The target is the small subunit of molybdopterin converting factor, a sulfur carrier in molybdenum cofactor biosynthesis. The site considered here spans helices, neighbouring strands and loops, and mixes charged side chains with hydrophobic patches.

Target sequence: MPARTLPGMGTVTFVDETTTGGRTAGPRLPVTEERLTLRELIRRRVEHETAHASHEEAFARAVEAFGRNGFLVLVGDRQVEELDETVTVDPETEVVFLRLVPLVGG

The binder is a nanobody (VHH) that starts as: EVQLVESGGGVVQPGGSLRLSCAASGFTFSNKVMYWYRQAAGIERELIATIEPDGSTTYVDSVKGRFTISRDNSENTMYLQMNSLRAEDTGLYYCARSILFGVLINYWGQGTLVTVSS

Predicted structure:
Amino acid sequence: MPARTLPGMGTVTFVDETTTGGRTAGPRLPVTEERLTLRELIRRRVEHETAHASHEEAFARAVEAFGRNGFLVLVGDRQVEELDETVTVDPETEVVFLRLVPLVGG
Amino acid sequence: EVQLVESGGGVVQPGGSLRLSCAASGFTFSNKVMYWYRQAAGIERELIATIEPDGSTTYVDSVKGRFTISRDNSENTMYLQMNSLRAEDTGLYYCARSILFGVLINYWGQGTLVTVSS
């Protein structure tokens, strides 16, 4: 029998970074699927951070920001470049949101 | 419920100082990127200062050296110390909270009015 992810043990940990070297823990969200798209990962994170009435607008804005390289997403040291790309998720998976911060002082 | 309440605005002469406060409630303040914006009559809101959870700050050139953003995570409050005020600094000042670790501004306060005039 192939191994299965147990319910409630599937958790994705977000880690938040900036191009200036800042790194902080992001939210930890339940994900029971072994694979899901980056689009769905972004949706779940946005829904975690917003009031219900704001979900669709915030998600649309997040997708737009991703498309303009406002932030990058890395999993296992690899950049996930497409929203519909499938990401393999396990309990040790860290999903890095890297925010591109303009140079200051310049 | 997320709330951001600005205070400290008022009328001041050129060269004067004001200290703005932004009281936050309804969310974990200490891990959010927070912002001050301002809006002068007839123009769009302008970002003026950013403060990261670790205390790192950035400023737009027009306020650099005159304004200082700070935060007190134990009081869930952000501040903007404004020195050497100019007529061009007149406007509504808003605090704002991000989501996605600073990628999007999602919540705004109601604003506090700063008027710099003689």

Residues are numbered sequentially along each chain, without an antibody scheme. All structures and effects on binding come from computation rather than measurement. The starting nanobody has no reliably modelled position on the target. Each design is built on the best one so far, called the parent sequence.

I'd call L100N, in the binder's CDR3, a predicted loser for binding. It trades a hydrophobic side chain for a polar amide, but neither version docks convincingly, so no contact explains the result.

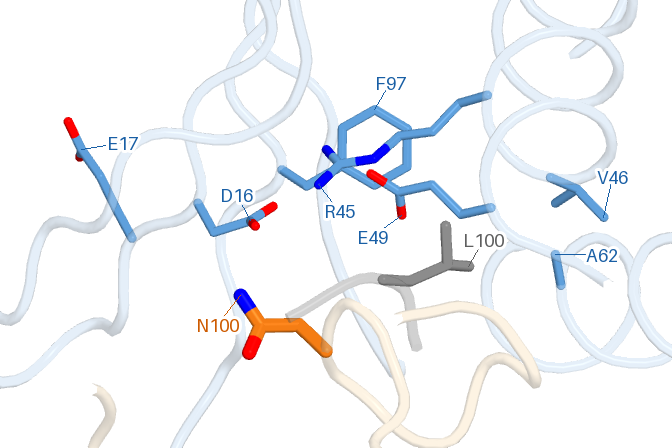
L100N is shown with the old side chain in gray, the new one in orange and target residues, including R45, V46, E49 and F97, in blue. Only one of the repeated predictions is pictured each time, with dashes for its possible hydrogen bonds; the discussion ignores those that don't recur across predictions.

Once I99K is introduced into CDR3, the predicted interaction weakens. A branched hydrocarbon gives way to a flexible, positively charged side chain, and the binder's placement remains uncertain.

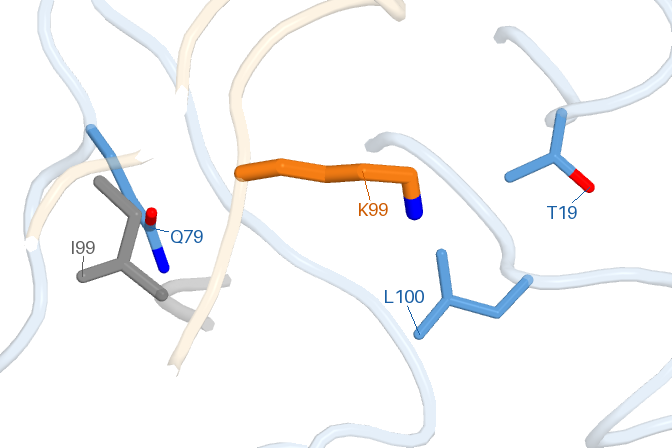
I99K is shown near target T19, Q79 and L100, with the old binder laid onto the new pose.

Relative to the parent sequence, Y107R makes the modelled interaction weaker. CDR3 exchanges an aromatic ring for a positive charge, with no dependable structure to show why that matters.

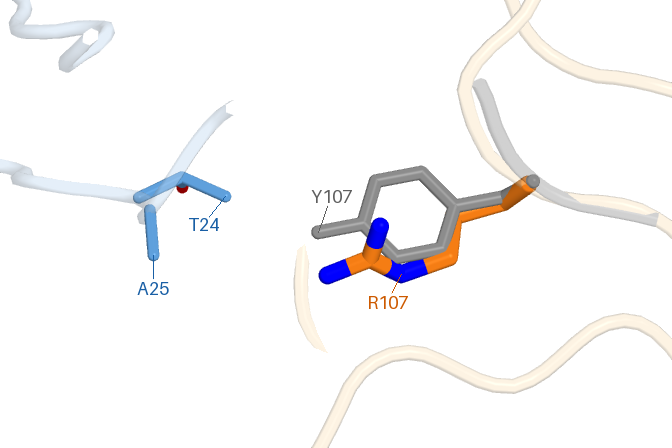
Y107R appears beside target T24 and A25, with the old binder superposed on the new pose.

I'd count L104G as a loss for predicted binding. Glycine removes a hydrophobic side chain and may loosen CDR3, though neither complex is defined well enough to confirm this.

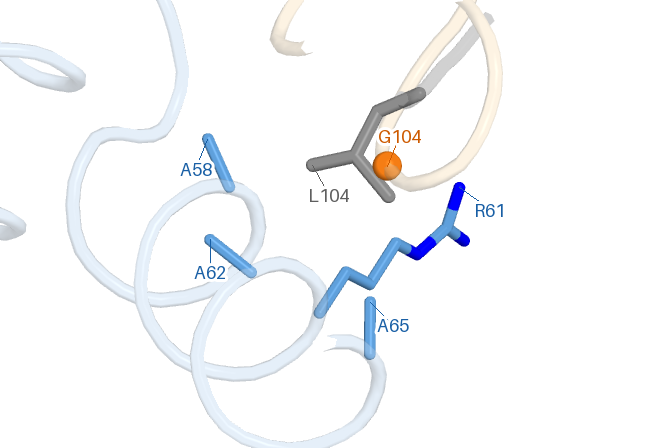
L104G is shown with target A58, R61, A62 and A65.

With G102R in place, the computed interaction weakens. Arginine adds bulk and charge at a flexible point in CDR3, and the binding mode is still unresolved. The starting nanobody remains the parent sequence.

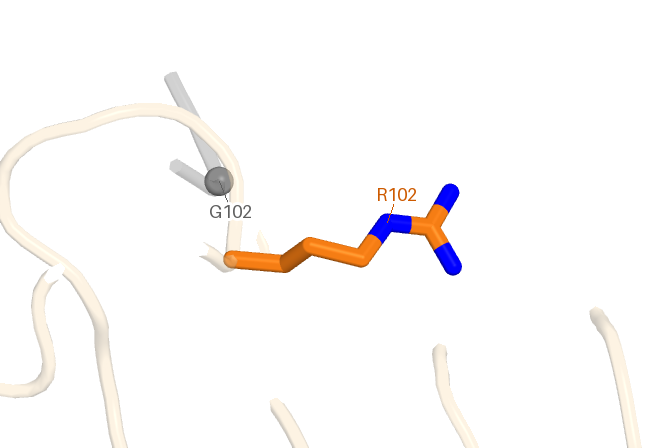
G102R is shown with the old binder laid onto the new pose and no target residue near enough to draw.

Compared with the parent sequence, I105V and N106Q together make the predicted interaction much stronger. The nanobody now takes a well-defined position. In CDR3, V105 makes a backbone hydrogen bond to target R61, while Q106 rests against target T50 and also hydrogen-bonds to R61. Glutamine's extra reach may help, but neither mutation is tested alone. Both are carried forward.

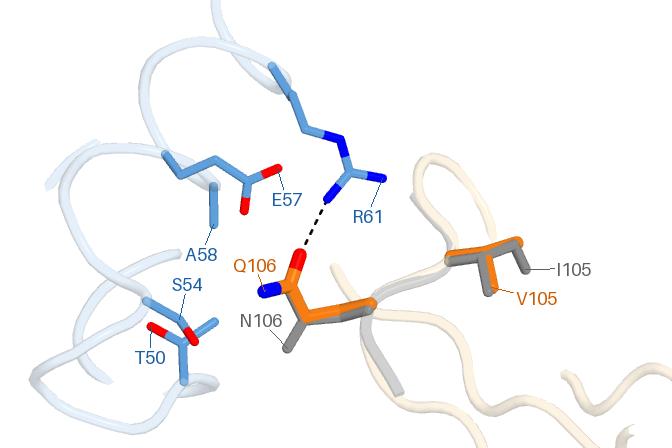
I105V and N106Q are shown with target T50, S54, E57, A58 and R61.

I'd call V33D, in CDR1, a heavy loser for predicted binding. V33 only grazes target R99, and although aspartate could in principle pair with that arginine, the design no longer docks reliably. Such a light contact hardly explains the loss, so valine may instead support the binder's own loops.

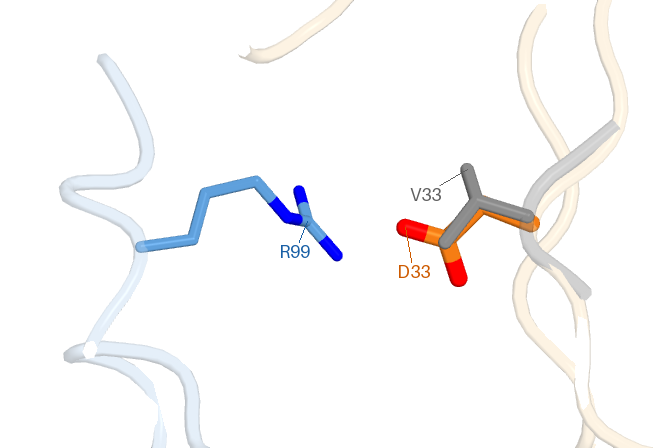
V33D is shown near target R99, with the variant laid onto the earlier design's pose.

Once I99G is introduced, the modelled interaction weakens sharply. Binder I99 lies against target E49 and T50, whereas the glycine design has no settled placement. Lost packing and a floppier CDR3 are both plausible causes.

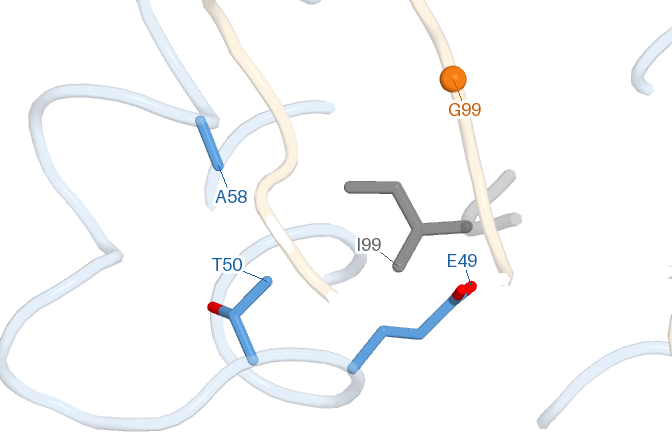
I99G appears with target E49, T50 and A58, with the variant superposed on the earlier design's pose.

Relative to the parent sequence, L104I with Y107F makes the predicted interaction far weaker. Binder L104 packs against target R61 and A62, and Y107 hydrogen-bonds to the backbone of target A51. The mutations shift a branch point and remove a hydroxyl, and the docking becomes uncertain. Either could be responsible, conservative as both look.

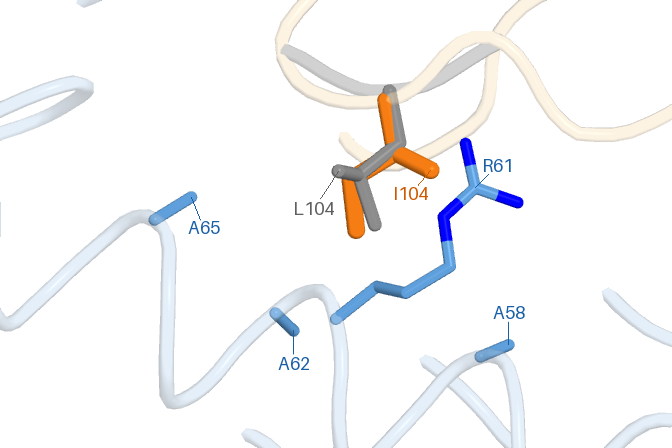
L104I is shown with target A58, R61, A62 and A65.

I'd call Q106Y a big winner for predicted binding. Tyrosine gives up glutamine's hydrogen bond to target R61, keeps the contact with T50 and adds one with A58. Its broad ring probably covers these small side chains better. Next door, binder Y107 moves its hydrogen bond from the backbone of target A51 to that of E49. Q106Y joins the parent sequence.

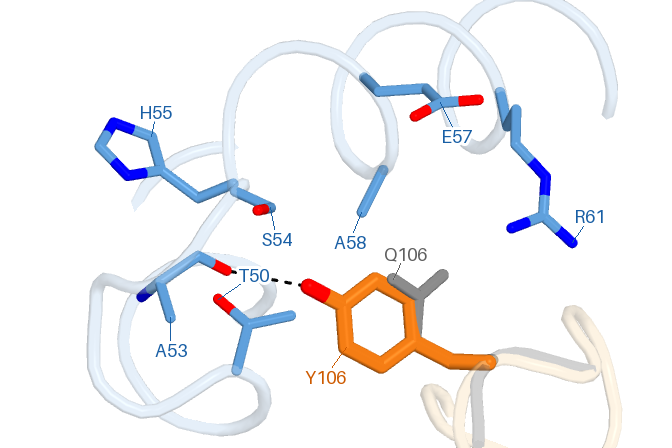
Q106Y is shown among target residues including T50, S54, A58 and R61.

When V103W is introduced, the computed interaction weakens greatly. V103, in CDR3, nestles against target F71 and R99, and with tryptophan the binder cannot be placed reliably. The indole may be too large for that space.

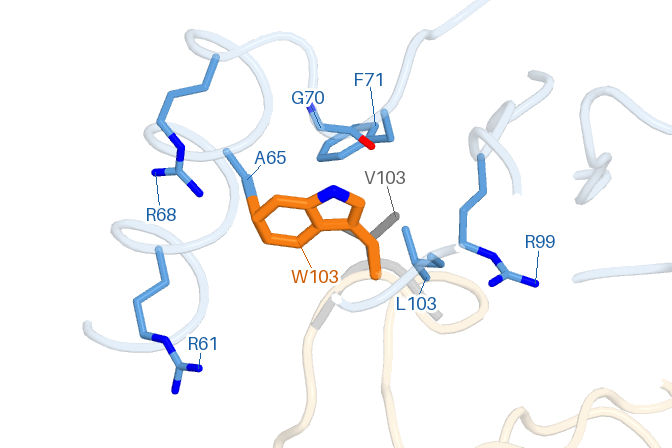
V103W is shown with target residues including A65, R68, F71 and R99.

Against the parent sequence, V103F makes the predicted interaction far weaker. Valine's packing with target F71 and R99 again gives way to an ill-defined complex. Two aromatic replacements now suggest a size limit, despite the prospect of stacking with F71.

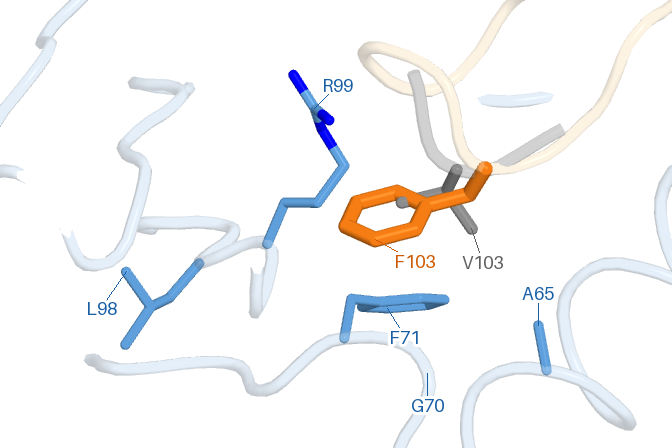
V103F appears with target A65, G70, F71, L98 and R99.

I'd count Y59V with G102S as a large loss for modelled binding. In CDR2, Y59 brushes target G106, while valine makes no lasting contact. In CDR3, serine turns glycine's faint contact with target R99 into packing and a hydrogen bond, and binder L100 gains contact with target A62. However, binder F101 loses its packing against target T24 and its backbone hydrogen bond to R99. That may be a poor trade, but the two mutations cannot be separated.

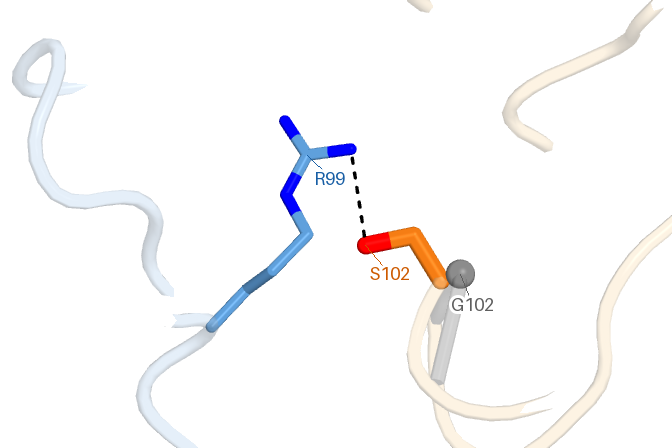
G102S is shown beside target R99.

Once V105L is introduced, the predicted interaction weakens markedly. The backbone hydrogen bond to target R61 survives, and binder L100 even gains contact with target F97. The contacts do not account for this result.

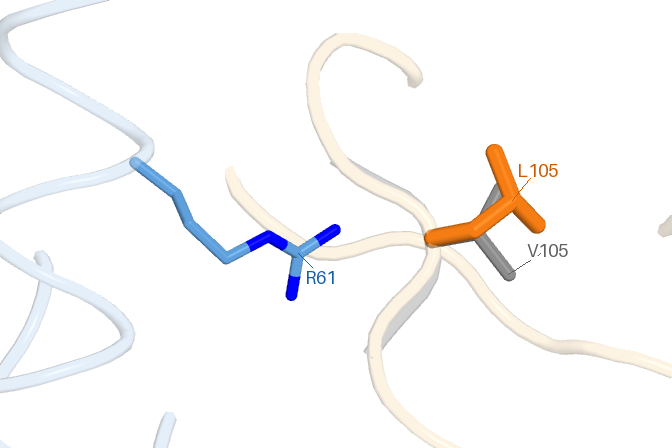
V105L is shown beside target R61.

Relative to the parent sequence, V33A with L100F makes the computed interaction much weaker. Binder V33 only skims target R99, but L100 sits against target R45 and V46 and makes a backbone hydrogen bond to E49. The new design has no dependable placement. Phenylalanine may crowd that patch, or alanine may give the loops too little support.

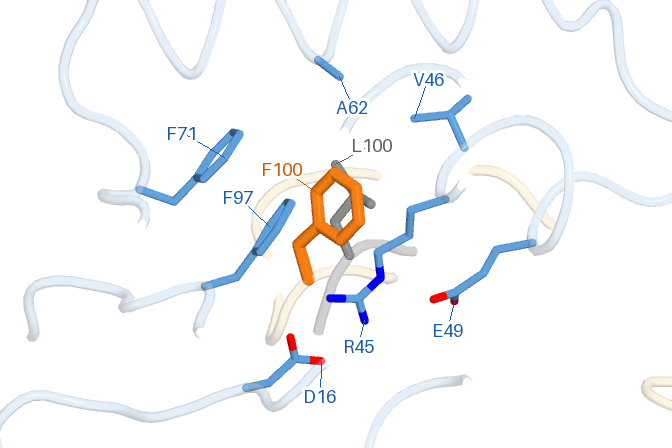
L100F is shown with target residues including R45, V46, E49 and F97.

I'd call F101G a winner for predicted binding. Removing this CDR3 ring gives up its packing against target D16, E17, T18 and T24, but the backbone hydrogen bond to R99 remains. Binder P53, in CDR2, now meets target T24, and binder L100 reaches target F97. The ring may have suited that polar, acidic patch poorly, and glycine may let the loops settle closer. The mutation is kept.

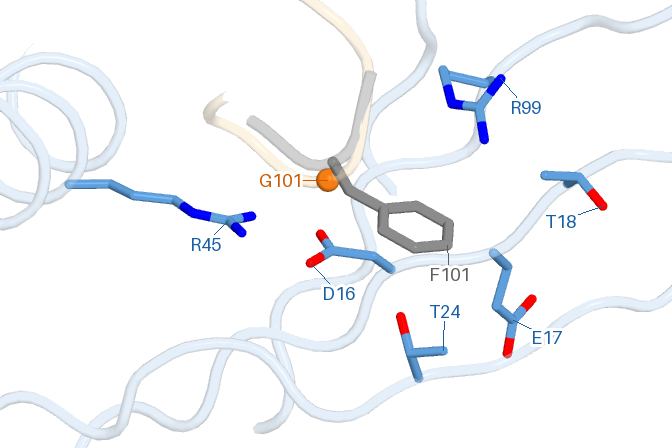
F101G is shown with target D16, E17, T18, T24, R45 and R99.

The best design overall carries F101G, I105V and N106Y, the last reached by way of glutamine, and is predicted to bind far better than the start.

Final sequence: EVQLVESGGGVVQPGGSLRLSCAASGFTFSNKVMYWYRQAAGIERELIATIEPDGSTTYVDSVKGRFTISRDNSENTMYLQMNSLRAEDTGLYYCARSILGGVLVYYWGQGTLVTVSS

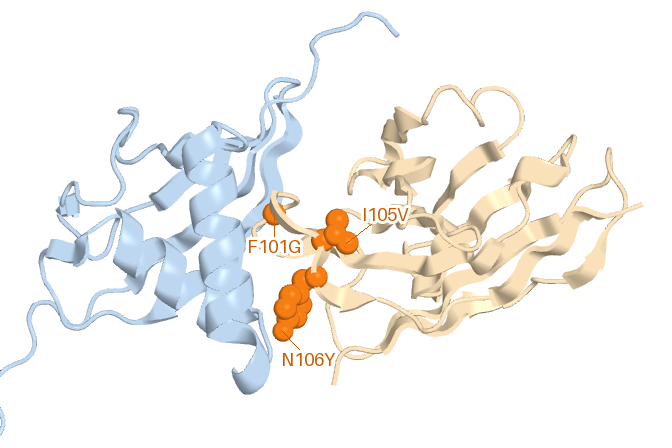
The whole final complex is shown with the target in pale blue, the binder in pale orange and side chains that differ from the start as orange spheres.

The predictions favor an interface carried by CDR3, with closely fitted aliphatic side chains: binder I99 against target E49, L100 against target R45, V46 and F97, V103 against target F71, and L104 against target R61 and A62. Backbone hydrogen bonds tie binder L100, G101 and V105 to target E49, R99 and R61, respectively. Glycine is preferred to phenylalanine at binder position 101, and valine to leucine at 105.

A large ring is favored at binder position 106, where tyrosine finally covers target T50, S54 and A58 and hydrogen-bonds to S54 and the A51 backbone. Binder Y107 bonds to the target E49 backbone. CDR2 adds P53 against target T24 and a salt bridge from E52 to target R99, though neither binder position is varied.

The models argue against aromatics at binder position 103, glycine at 99 or 104, and aspartate at 33. Asparagine at 100 and positive charges at 99, 102 or 107 are also disfavored, although those are tested only in the poorly placed starting nanobody.